# Changing a minibinder against a zinc-dependent peptidase

Our target was a zinc-dependent peptidase from Katanobacteria.

Target sequence: MKQSTSTITILSDHISPSLIGNLQAKIRDHFELPVKIEEYLPLDFNFAFNRKRNQYQIDKIFVKMKSRNRASEIQLLVVDFDLYVPHLNFVFGEASPQKSLAAVSITRLKTEFYGEKRNDDLFRQRVAKEAIHELGHLFRLGHCSNKTCVMHFSNSLADTDYKSTSFCQNCLDVKKKNSRED

Starting binder: GLEDMSPSQLLKELQKRMPPSAFEFFFGDGEDIDADDELSPEEKERRKEKALLSYQSYLEDPEAYLKQ

All structures and effects on binding here are computed estimates, and none has been tested experimentally.

## E49I and K50S

Our first trial, E49I with K50S, was a predicted regression from the parent, our starting binder. Binder E49 had hydrogen-bonded to target H143, while K50 lay against target L88, H143 and F153 and formed a salt bridge with E94. Neither replacement could supply those polar interactions, though the variant's placement was too uncertain to confirm that explanation.

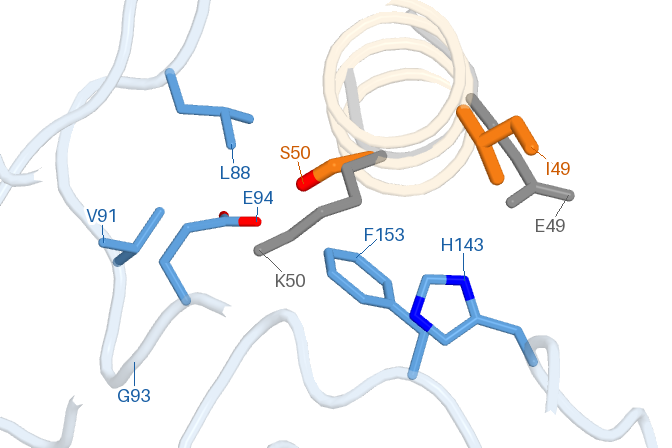
E49I and K50S near target E94, H143 and F153, with old side chains gray, new ones orange and target residues blue. Throughout, dashed lines are the polar contacts of just the one model drawn; the text follows the consensus of the predictions, so the two can differ.

## S40D and R46A

The predicted consequence of S40D with R46A was weaker binding. Binder S40 had rested against target Q98, and R46 had grazed P97 and H137. The variant could not be positioned reliably, and those modest contacts offered little explanation.

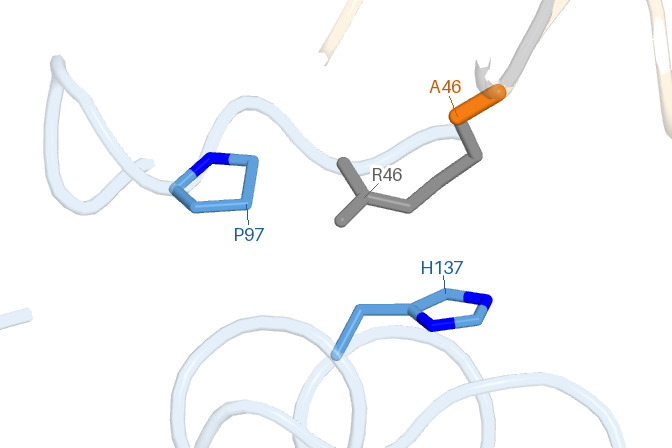
R46A beside target P97 and H137.

## E49K and L53K

Let's talk about E49K with L53K, which hurt predicted binding. Lysines replaced the binder's hydrogen-bond partner for target H143 and its hydrophobic contact with F153. Added positive charge may have suited this patch poorly, but again the pose was uncertain.

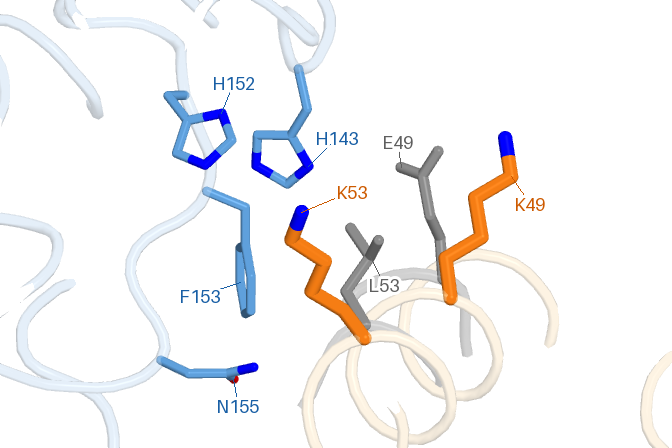
E49K and L53K near target H143, F153 and N155.

## F25Y and F26Y

Next we modeled F25Y with F26Y, which appeared to enhance binding. The phenylalanines had hardly engaged the target. In a shifted pose, both tyrosines made hydrogen bonds involving backbone atoms with target N89, and Y26 met N155. The benefit may therefore have come from repositioning the binder's second helix more than from direct hydroxyl bonds. This became the parent.

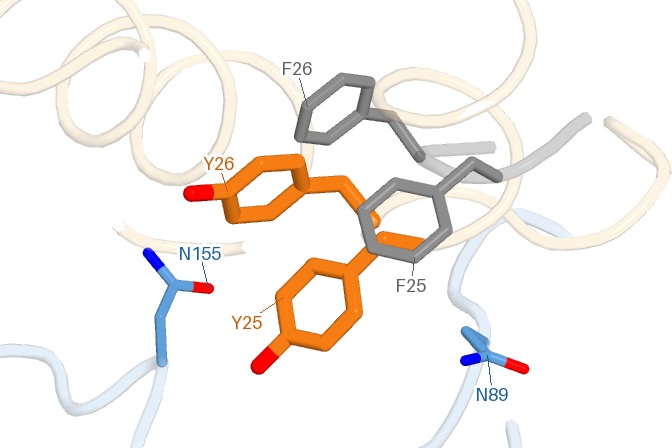
F25Y and F26Y beside target N89 and N155.

## A35E and A51M

A35E with A51M brought a large predicted improvement on the parent. Neither alanine had offered much contact. Now binder E35 touched target P86, and M51 reached H87 and L88, plausibly giving that loop a flexible, hydrophobic cover. Binder D36 also left the like-charged target D59. We carried both changes forward.

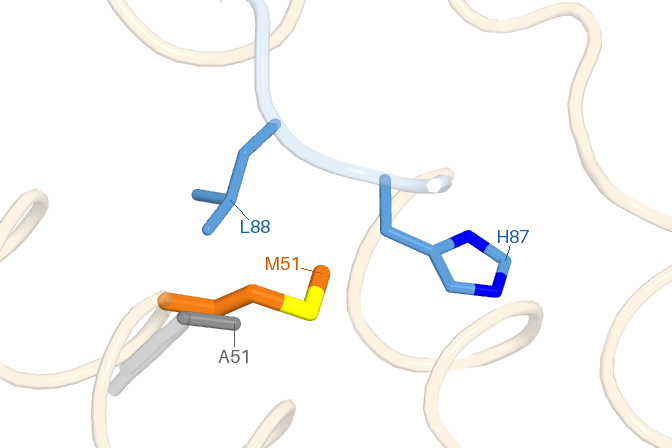
A51M beside target H87 and L88.

## F27G and G28S

The modeled consequence of F27G with G28S was much weaker binding. Binder F27 had leaned on target L88, and G28 had brushed N89; neither replacement held a contact. The pose shifted, and binder Y26 lost its backbone bond to N89. Removing the ring may have unseated this stretch.

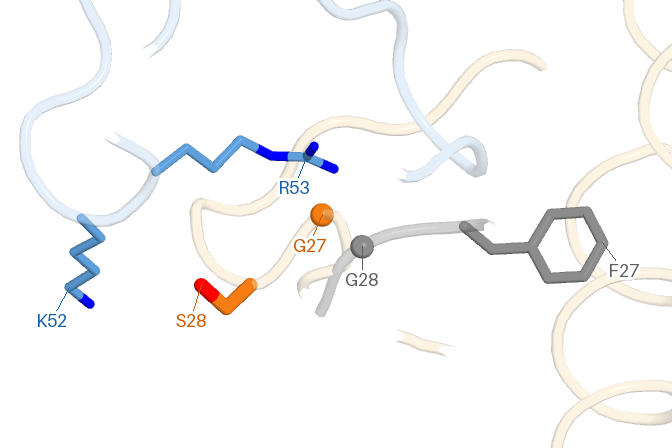
F27G and G28S near target K52 and R53.

## Y26T and D32N

Consider Y26T with D32N, which hurt predicted binding. Binder T26 kept the backbone bond to target N89 but no longer reached N155. Neutral N32 gave up the aspartate's salt bridge to target R53 and its contacts with P86 and H87. Either loss could have mattered.

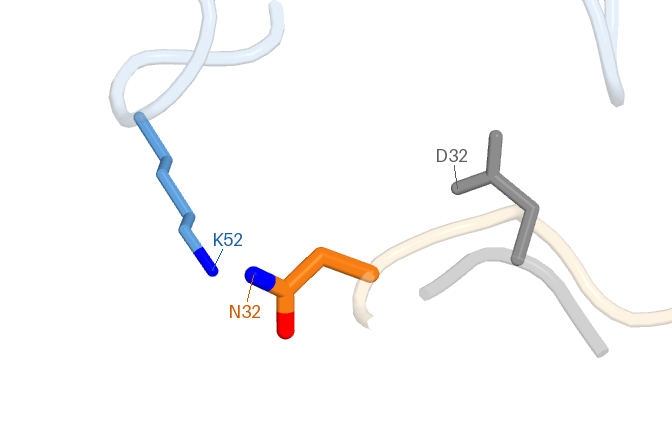
D32N near target K52.

## R46Y and K50F

Modeling R46Y with K50F suggested severely impaired binding. In this parent, binder R46 and K50 both formed salt bridges with target E94. Y46 lost steady contact, while F50 nestled against target L88, V91, H143 and F153. Extra hydrophobic contact apparently could not make up for abandoning the acid.

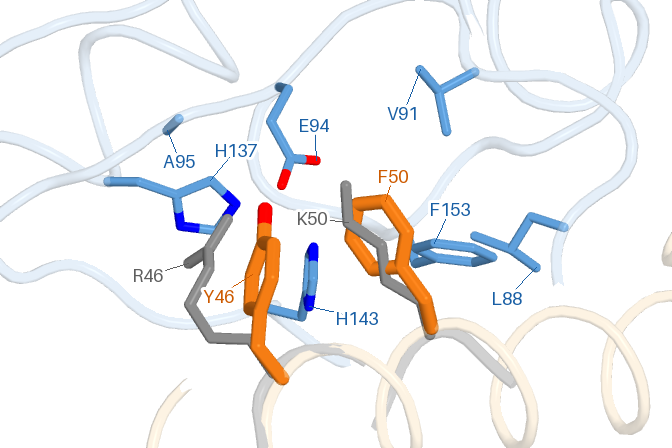
R46Y and K50F among target L88, E94, H143 and F153.

## D32A and R46L

D32A with R46L was a large predicted regression. Binder A32 lost the aspartate's hold on target R53, P86 and H87. L46 touched target P97 and H137, but surrendered the arginine's bonds to E94 and the A95 backbone. Removing salt bridges at both sites probably contributed.

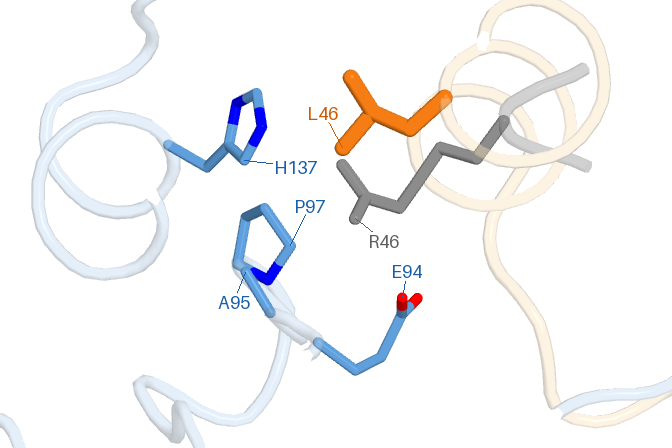
R46L near target E94, A95, P97 and H137.

## P7S and S54L

The predicted consequence of P7S with S54L was essentially preserved binding. Binder position 7 loosened its contact with target H87, while position 54 traded a hydrogen bond to N155 for packing against N155 and F153. Gains and losses may have balanced, and the parent stayed.

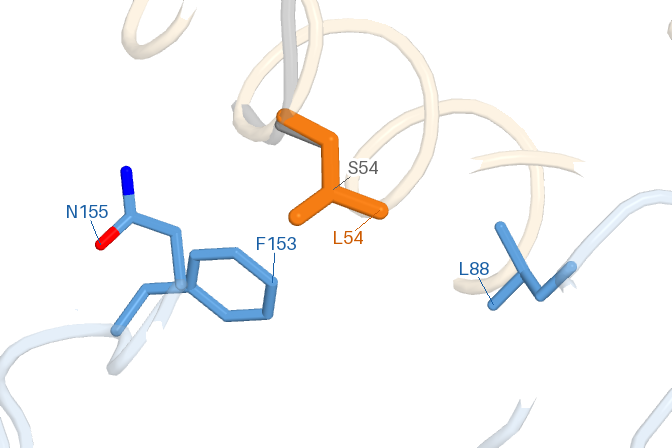
S54L beside target L88, F153 and N155.

## Y25F and M51A

Now take Y25F with M51A, two reversions that together hurt predicted binding. Binder F25 kept the backbone bond to target N89, so that bond needed no hydroxyl, but it lost contact with F90. A51 let go of target H87 and only skimmed L88. Both changes reduced packing, and their effects could not be separated.

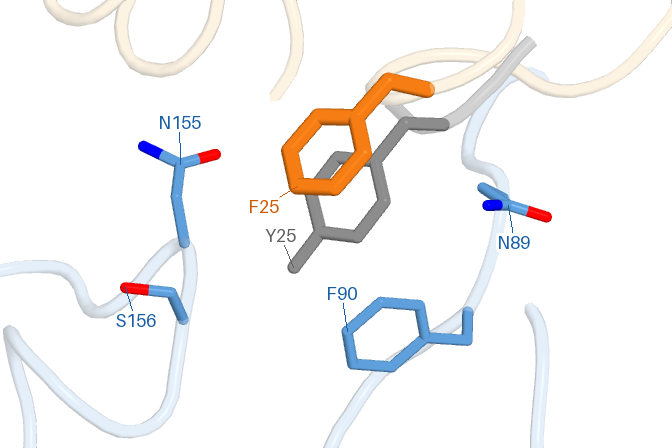
Y25F near target N89, F90 and N155.

## R47T and L53S

When modeled, R47T with L53S appeared to leave binding about the same. Binder R47 had spanned target V85, P86 and H87, whereas T47 touched only H87. Binder S53 left target H143, stayed against F153 and gained hydrogen bonding to N155, perhaps compensating. We kept the parent.

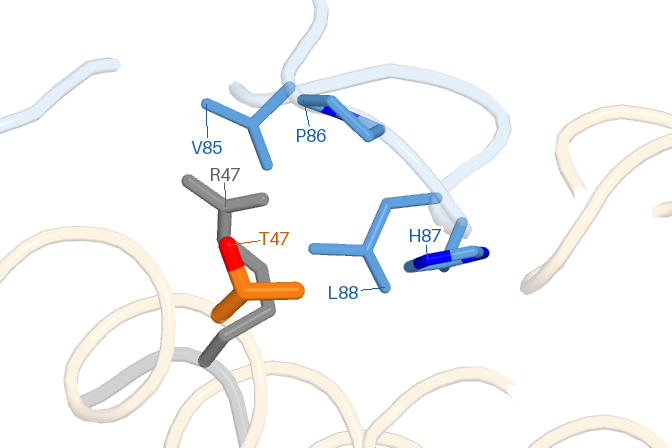
R47T beside target V85, P86, H87 and L88.

## G28D and E35R

G28D with E35R was a predicted improvement on the parent. Where glycine had only brushed target N89, binder D28 settled among R53, Y84, H87 and L88, forming a salt bridge with R53 and hydrogen bonds to the H87 backbone. It took over the R53 pairing from binder D32. R35 lost the glutamate's contact with target P86, so D28 seemed the likelier contributor, though it was never tested alone. Both changes entered the parent.

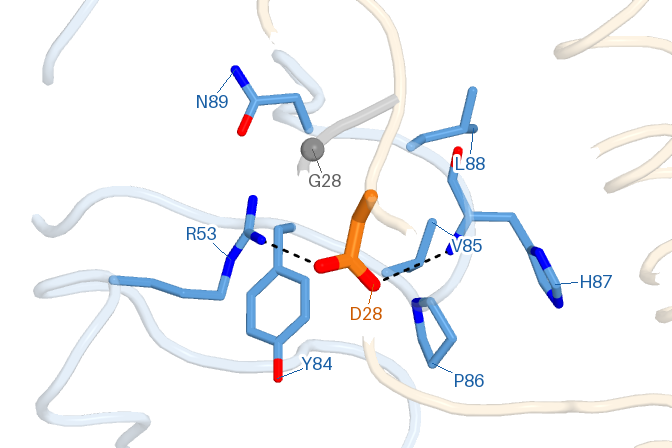
G28D among target R53, Y84, H87 and L88.

## L11F and Y25R

The computed consequence of L11F with Y25R was greatly weakened binding. Binder F11 met target H87 as leucine had. R25, however, left target N89 and F90 and hovered near K52 and R53, both positive like itself. Binder E24 and Y26 also lost their backbone bonds to N89, suggesting wider disruption.

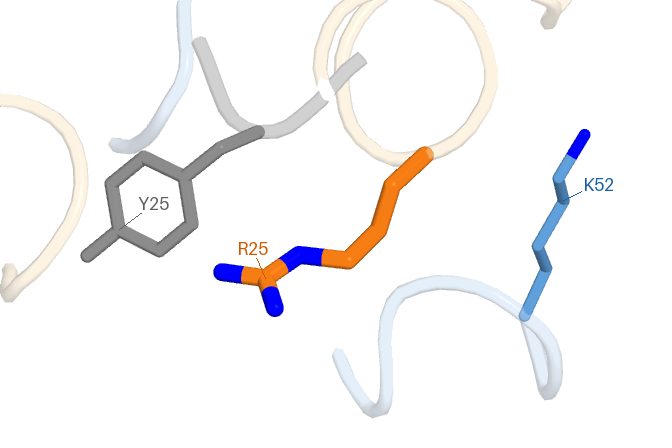
Y25R near target K52.

## D28Q and R47L

Let's turn to D28Q with R47L, which badly hurt predicted binding. The pose shifted, and binder Q28 kept none of the aspartate's contacts. R47, which in this parent paired with target D59 and E94, became a leucine touching only L88. Since threonine had been tolerated at 47 in an earlier setting, losing D28 may have mattered more.

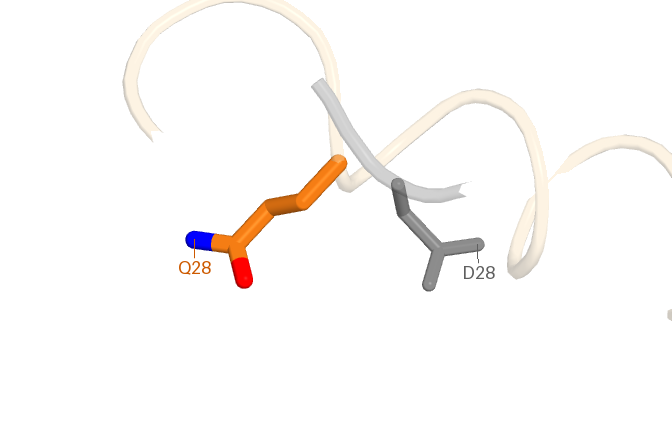
D28Q, with no target residue close enough to be drawn.

## L11Y and D32G

We modeled L11Y with D32G, and binding appeared strongly impaired. Binder Y11 still touched target H87, and D32 had only grazed it, so direct contacts explained little. However, binder D28 lost packing and a hydrogen bond there. A bulkier ring or a more flexible loop might have disturbed it.

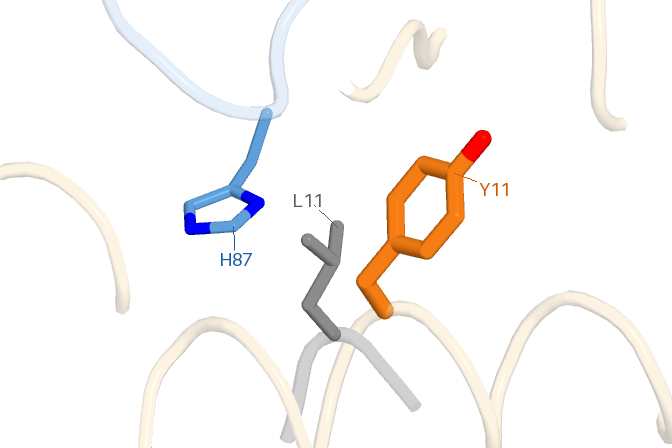
L11Y beside target H87.

## S8Q and Y25W

S8Q with Y25W was a large predicted regression. Binder position 8 made only glancing contact with target H87 either way. W25 exchanged target N89 and F90 for a backbone hydrogen bond with R53, and binder E24 and Y26 lost their backbone bonds to N89. Tryptophan may have been too bulky for the parent's arrangement.

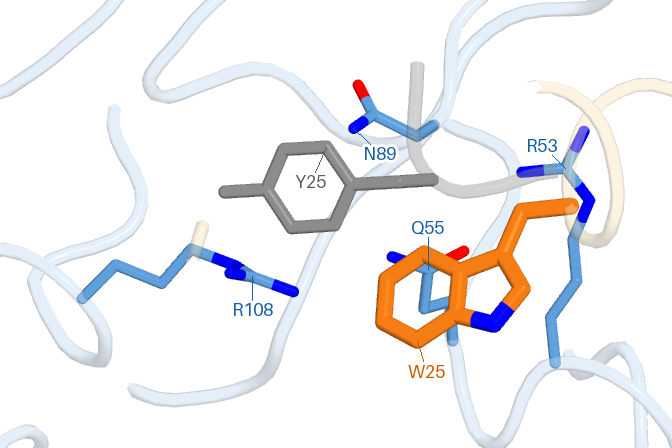
Y25W near target R53, Q55, N89 and R108.

## What this target wants from a binder

The best design carried F25Y, F26Y, G28D, A35R (by way of glutamate) and A51M. Its interface was modeled confidently, and its predicted binding was far better than the starting binder's.

Final binder: GLEDMSPSQLLKELQKRMPPSAFEYYFDDGEDIDRDDELSPEEKERRKEKMLLSYQSYLEDPEAYLKQ

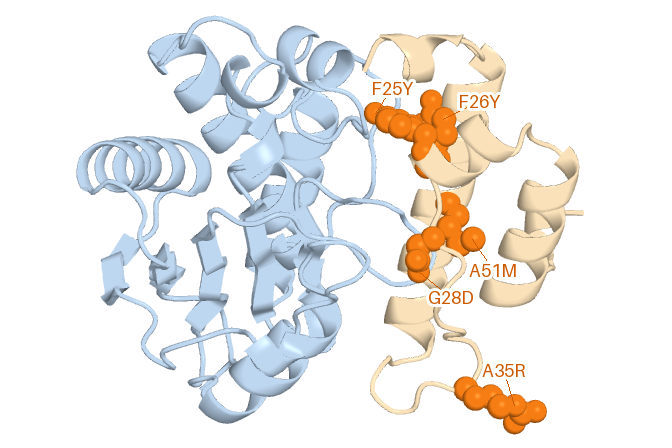
The final complex, with the target pale blue, the binder pale orange and side chains that differ from the start as orange spheres.

The predictions favored a binder that gripped the target loop from Y84 to F90. Tyrosines at binder 25 and 26 accompanied backbone bonding to target N89, F27 covered L88, and M51 and L11 met H87. A short acid at binder 28 suited both target R53 and the H87 backbone.

Along the binder's third helix, they favored positive side chains facing target E94, especially K50, supported by R46 and R47, with E49 hydrogen-bonding to target H143. Positions 53 and 54, beside target F153 and N155, tolerated leucine or serine in the combinations tried.

Because changes came in pairs, single-position lessons remain inferences. Still, the predictions argued against arginine or tryptophan at binder 25, aromatic rings at 11, glycine at 27, lysines at 49 and 53, and removing the charge from 28, 32, 46 or 50.